Engineer: A tryptophan on one of the target's helices stands out at this site. The target is NADH-quinone oxidoreductase subunit E from a Chloroflexota bacterium, and we are substituting residues in a helical minibinder.

Target: MVIDQSSLRKNLIERFPRVRSNLLPALHYIHSEFGNLPDWAMEVTGWHLGIPVSEVFGAATSYSELRIEPLPQTLLRICNGLGCDSIESKKLKETIQIKFSDNPDIEIDMIPCAFLCALAPAVEVNGKWIGRANIEKISAELIAEG

Starting binder: SRSEKEIKILRRMFMKLADEVHEKAFKGEISLKEVEEIIELVKKYIRFVRRLKRESKDGKLTPEEKKFLRFLRFFWRMLKRIKKELEQ

A model of the two together, with the target as the first chain:
Amino acid sequence: MVIDQSSLRKNLIERFPRVRSNLLPALHYIHSEFGNLPDWAMEVTGWHLGIPVSEVFGAATSYSELRIEPLPQTLLRICNGLGCDSIESKKLKETIQIKFSDNPDIEIDMIPCAFLCALAPAVEVNGKWIGRANIEKISAELIAEG
Amino acid sequence: SRSEKEIKILRRMFMKLADEVHEKAFKGEISLKEVEEIIELVKKYIRFVRRLKRESKDGKLTPEEKKFLRFLRFFWRMLKRIKKELEQ
């Protein structure tokens, strides 16, 4: 079932009167429909109920049963193990940090062992390992996933 | 600690800013220039928190730093949606 922003707005109006006590019921409804709490749905809920968006976000993040799974995040995991401790690997790590640190949709993790030491430098892009990595291969993989 | 208190203060400041932006955007009272300036501010603080992670002993953020980064990313995505709507 597909629920978009206009459908959510209609459902909120029909199901949840504009009172603060409906915040958690509305968030639970959204979570049941989407499997998580999308950012845009929290923004619409705040506007509908007259609750500041920071307060909606605070409520949503306070309860573990309300999963805030962001839009698919690109995850770069960089092997920081002994087999990946070359000058070339260090230069790649720096290049990745410079290029992607300003992009909040990209999460960069250093991990201790990828079991791919023979293929160093090794970088994982959203679960797919790239051996003998360079910035061109990483960038090409990011585009292929778009 | 003092660093943790500073992170809490920064997070609360950005929460107030996000509430103002959210309200103004729904009312149609925010300009593209204003949104672009706030985007650059939020990106600056995302860089700041990511630097704290890189410089930490275990490569991990404290709970308060995680809360701050989570909120900054939420706010940044909200700003991007507002900017896209204003450009149409």

Analyst: Every structure and outcome here is a computational prediction, with no assay behind it.

Engineer: True or false: p.His22Tyr strengthens binding.

Analyst: False; predicted binding gets weaker. On binder helix 1, His22 hydrogen-bonds to the backbone of target Glu43 and rests against Glu43, Trp47 and Val53. Tyrosine loses that bond and the Trp47 contact, suggesting its larger ring fits poorly. New salt bridges elsewhere don't compensate.

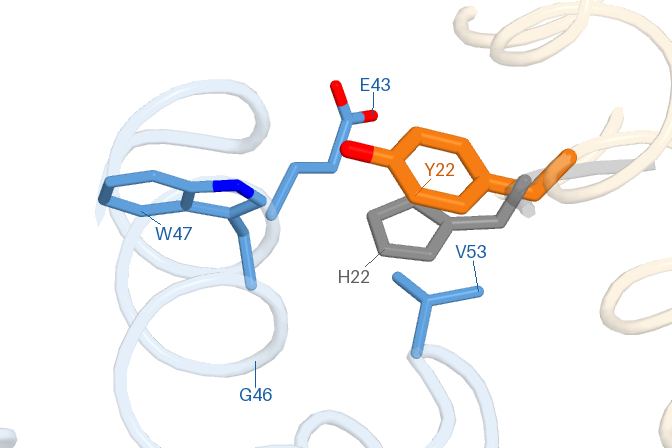
Here p.His22Tyr appears beside target Glu43, Trp47 and Val53, with the old side chain gray, the new orange and the target blue. These views use one predicted model apiece and draw its polar contacts as dashes; the text counts only contacts that most of the models share.

Engineer: Assess whether p.Ala18Lys/p.Arg54Glu damages binding.

Analyst: It does; predicted binding suffers badly, with no reliable placement on the target. Binder Ala18, on helix 1, only grazes target Val53, as Arg54, on helix 2, does target Gln97. Lysine might crowd the interface, but its effect can't be separated from the charge reversal.

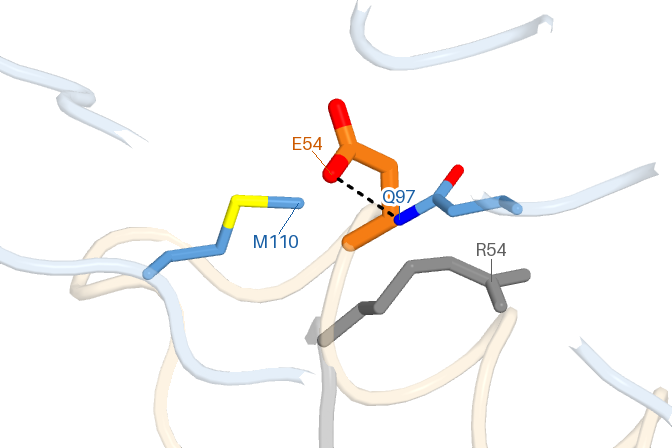
The p.Arg54Glu substitution appears with target Gln97 and Met110.

Engineer: Does p.Phe71Tyr lose or gain affinity against the incumbent?

Analyst: It loses predicted affinity. Both rings, on binder helix 3, lie against target Ser54 and Phe57, and binder Arg70 even gains a salt bridge to target Glu69. The contacts don't explain the loss, though burying an unpaired hydroxyl could be costly.

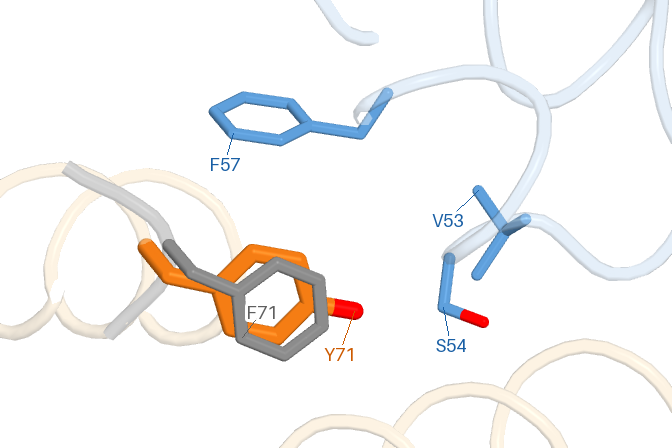
The p.Phe71Tyr substitution appears with target Val53, Ser54 and Phe57.

Engineer: How's binding affected by p.Ile82Arg?

Analyst: Positively, the prediction says, so this becomes the incumbent. Ile82, on binder helix 3, has no lasting contact, whereas the long, positive arginine forms a salt bridge with target Glu43. Binder His22 also gains hydrogen bonds to target Trp47. These gains apparently outweigh a lost bridge between binder Lys80 and target Asp105.

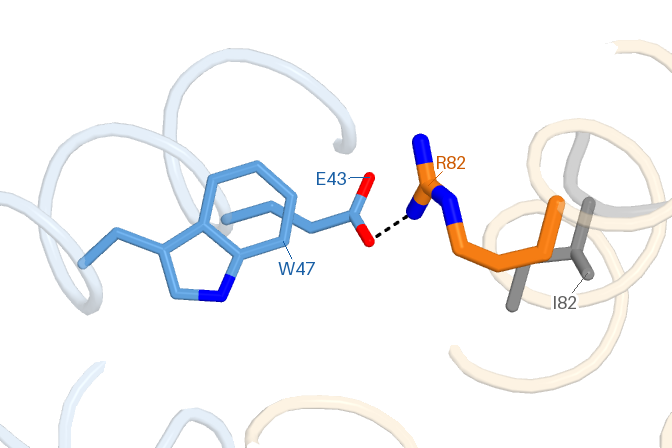
The p.Ile82Arg substitution appears with target Glu43 and Trp47.

Engineer: True or false: p.Gly59Phe tightens binding.

Analyst: False; predicted binding is essentially unchanged, and the incumbent stays. This binder loop position goes from no stable contact to resting on target Met110, but that hydrophobic patch seems to offer little.

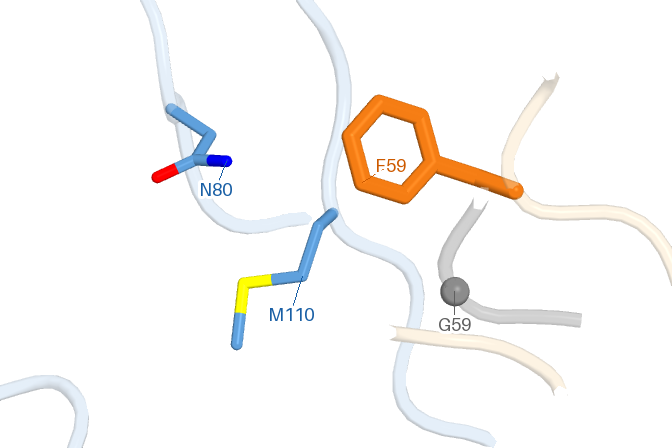
The p.Gly59Phe substitution appears with target Asn80 and Met110.

Engineer: Assess whether p.Asp19Glu/p.Phe74Trp harms binding.

Analyst: It does; predicted binding falls sharply, and no convincing complex emerges. Asp19, on binder helix 1, hydrogen-bonds to the backbone of target Val53 and Ser54, and to the Ser54 side chain. Phe74, on binder helix 3, nestles among target Asp39, Met42, Val53 and Phe57. Both replacements are larger, so either could disrupt a close fit.

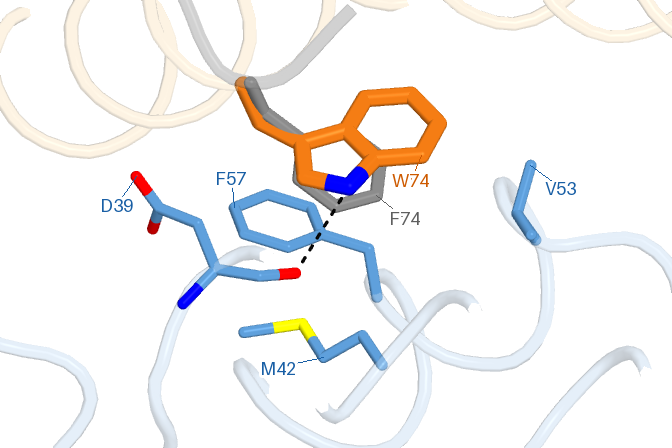
The p.Phe74Trp substitution appears with target Asp39, Met42, Val53 and Phe57.

Engineer: Is affinity lost or gained with p.Phe26Met?

Analyst: Lost, as modelled. Methionine on binder helix 1 still meets target Trp47, but binder His22 loses its hydrogen bonds to Trp47 and its contact with target Gly46. A flat, rigid ring probably supports the tryptophan better than a flexible chain.

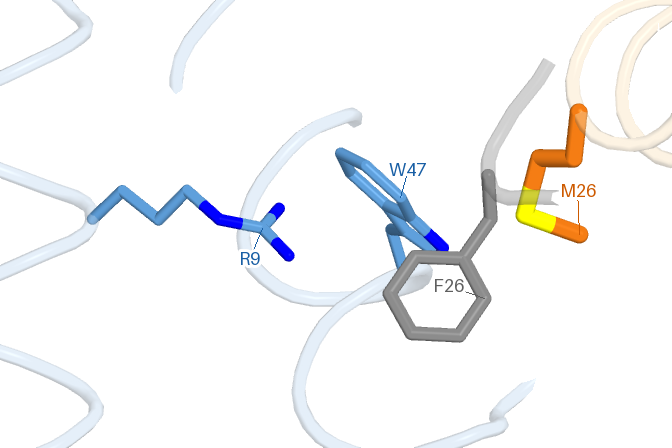
The p.Phe26Met substitution appears with target Arg9 and Trp47.

Engineer: How's binding affected by p.Lys60Arg?

Analyst: It isn't, really, in the prediction. Neither side chain in this binder loop holds onto the target, and the charge is conserved. Lysine stays.

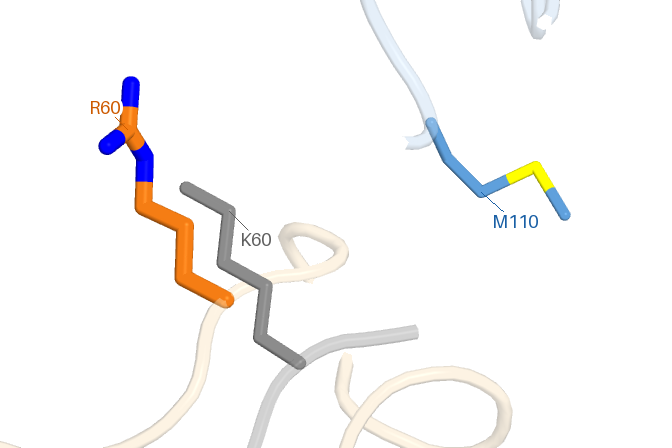
The p.Lys60Arg substitution appears with target Met110.

Engineer: True or false: p.His22Ser strengthens binding.

Analyst: True, predicted binding improves, making this the incumbent. Serine gives up histidine's contacts with target Gly46 and Trp47, but hydrogen-bonds to Glu43 and still touches Val53. Binder Phe26 now also reaches target Glu43 and Val44, while binder Lys27 meets Trp47. A small polar residue may let helix 1 settle closer, which fits tyrosine's poorer showing.

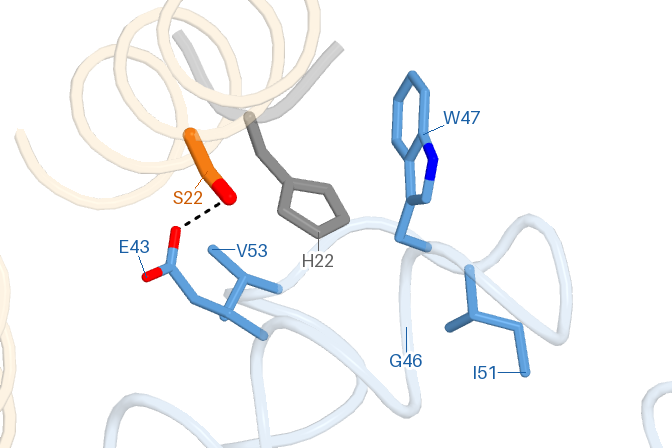
The p.His22Ser substitution appears with target Glu43, Gly46, Trp47 and Val53.

Engineer: Assess whether p.Asp19Trp damages binding.

Analyst: It does; predicted binding suffers severely, leaving no trustworthy pose. Binder Asp19 sits against target Pro52 and Ser54, where its short carboxylate can accept hydrogen bonds from the backbone at a helix's start. Tryptophan can't do that and is probably too bulky.

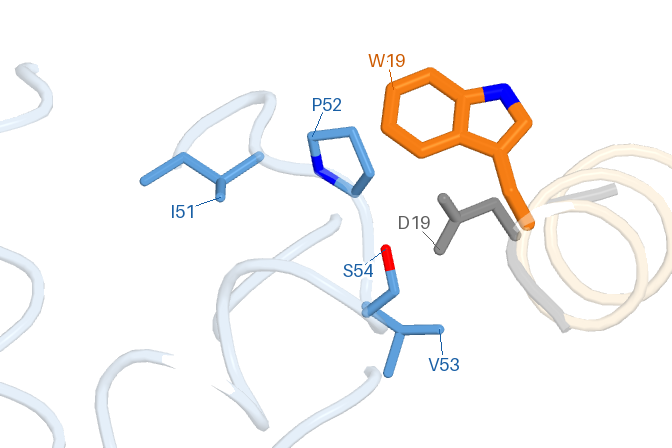
The p.Asp19Trp variant is laid onto the earlier design's pose, beside target Pro52, Val53 and Ser54.

Engineer: Does p.Asp19Leu/p.Arg70Thr gain or lose affinity?

Analyst: It loses heavily in predicted affinity, with no dependable docking. Leucine is nearer aspartate's size, but its side chain cannot hydrogen-bond. Threonine is probably too short to replace binder Arg70, which extends from helix 3 over target Phe57 and Thr61 and pairs with Glu69. Either change could be responsible.

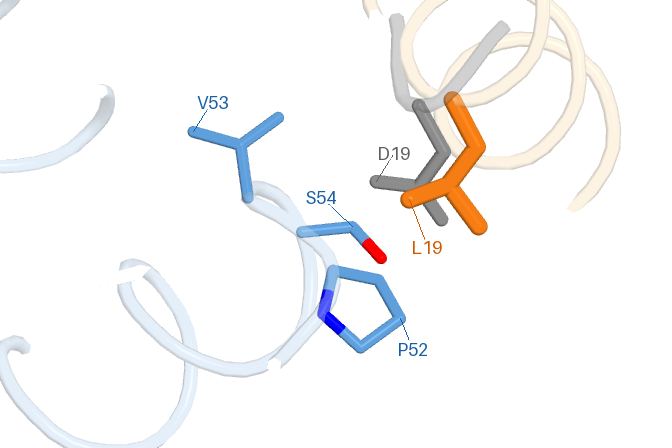
The variant carrying p.Asp19Leu is laid onto the earlier design's pose, beside target Pro52, Val53 and Ser54.

Engineer: How's binding affected by p.Arg81Leu?

Analyst: Negatively, by the prediction. On binder helix 3, Arg81 lies against target Trp40 and forms salt bridges with Asp39 and Glu43. Leucine keeps only the Trp40 contact. Although binder Arg77 picks up Asp39, this acidic patch seems to want a positive charge at position 81.

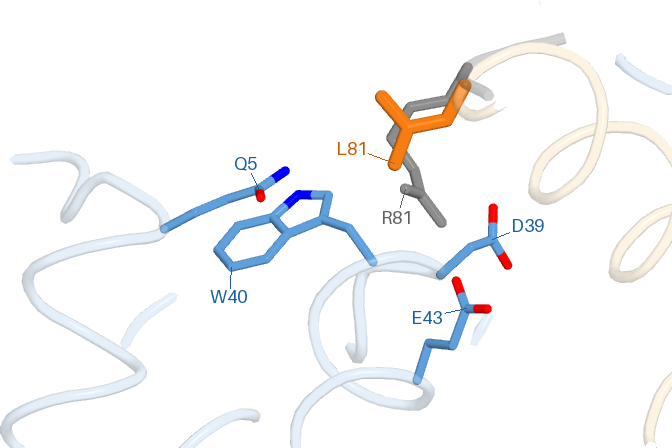
The p.Arg81Leu substitution appears with target Asp39, Trp40 and Glu43.

Engineer: True or false: p.Asp19Trp/p.Glu23Asp improves binding.

Analyst: False; predicted binding gets far weaker, and the placement is unreliable. Glu23, on binder helix 1, only brushes target Trp47, and shortening it brings no rescue. Tryptophan at position 19 has this effect alone, so it probably accounts for the result.

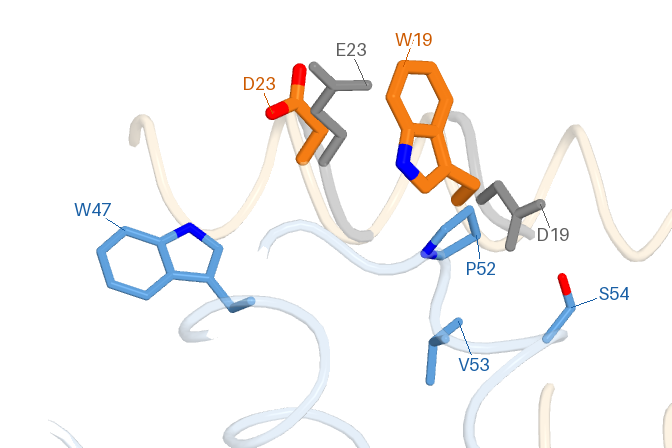
The p.Asp19Trp/p.Glu23Asp substitutions appear with target Trp47, Pro52, Val53 and Ser54.

Engineer: Assess whether p.Met15Ala hurts binding.

Analyst: It doesn't; predicted binding is stable. Met15, on binder helix 1, leans on target Ser54, which alanine scarcely reaches, so that contact seems to contribute little. The incumbent keeps methionine.

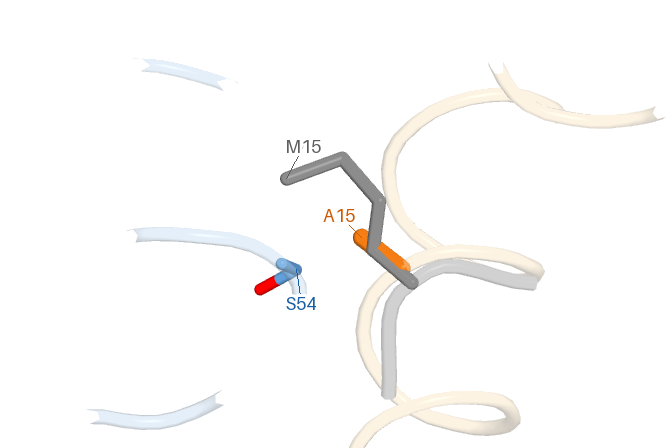
The p.Met15Ala substitution appears with target Ser54.

Engineer: Does p.Phe26Met/p.Arg82Ile lose or gain affinity against the incumbent?

Analyst: It loses a great deal of predicted affinity. Binder position 26 keeps target Trp47 but lets go of Glu43 and Val44, while isoleucine forfeits the salt bridge to Glu43. Binder Ser22 gains a hydrogen bond to target Trp47 but leaves Val53. Each replacement is disfavored in a separate comparison, so both probably contribute.

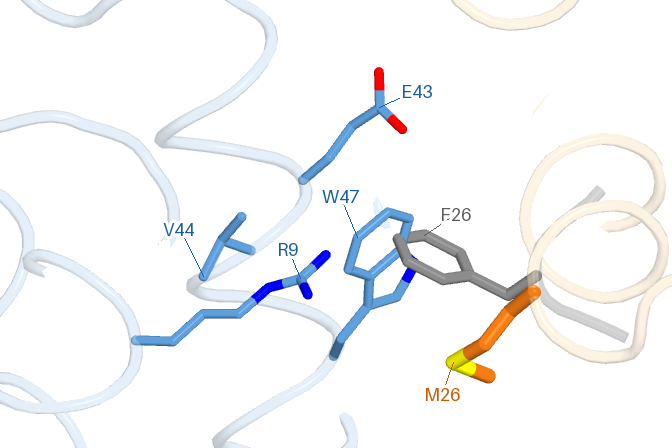
The p.Phe26Met substitution appears with target Glu43, Val44 and Trp47.

Engineer: How's binding affected by p.Arg11Tyr/p.Trp76Leu?

Analyst: Positively, as computed, and both are kept. On binder helix 1, Tyr11 just grazes target Phe57, where arginine has no lasting contact. On helix 3, Leu76 abandons tryptophan's contact with target Pro104. Binder Ser22 gains a hydrogen bond to target Trp47 and binder Arg70 reaches target Ile68, while binder Phe26 and Lys27 lose contacts. The binder may sit slightly differently, but the contacts don't clearly explain the gain, and neither substitution can be credited alone.

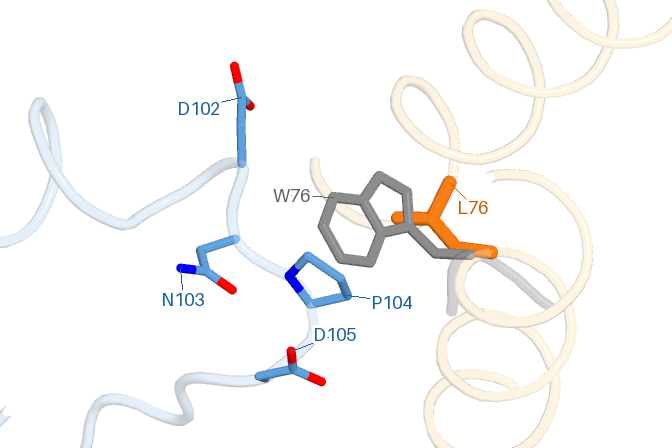
The p.Trp76Leu substitution appears with target Asn103, Pro104 and Asp105.

Engineer: Which design is best overall?

Analyst: This last one, p.Arg11Tyr/p.His22Ser/p.Trp76Leu/p.Ile82Arg. It is predicted to bind far better than the start, with a confidently modelled interface.

Final binder: SRSEKEIKILYRMFMKLADEVSEKAFKGEISLKEVEEIIELVKKYIRFVRRLKRESKDGKLTPEEKKFLRFLRFFLRMLKRRKKELEQ

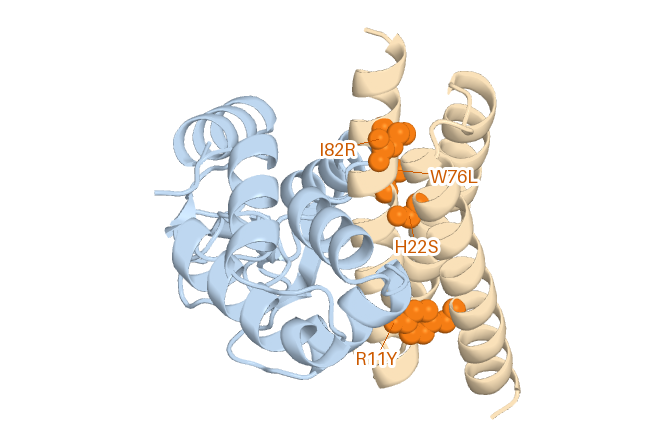
The final complex shows the target in pale blue, the binder in pale orange and the substituted side chains as orange spheres.

Engineer: What does this target want from a binder?

Analyst: The predictions favor an interface carried by binder helices 1 and 3. On helix 1, that means a short hydrogen-bond acceptor, Asp19, against target Val53 and Ser54; a small polar Ser22 between target Glu43 and Trp47; and an aromatic Phe26 on that tryptophan.

On helix 3, they favor Phe71 and Phe74 around target Phe57, Arg81 and Arg82 facing the acidic patch of target Asp39 and Glu43, and Arg70 reaching target Glu69, though positions 70 and 74 are never changed alone. Binder positions 15, 59 and 60 matter little in the variants tried.

They argue against replacing binder Asp19, putting tyrosine at 22 or 71, using methionine at 26, or removing the positive charge at 81 or 82.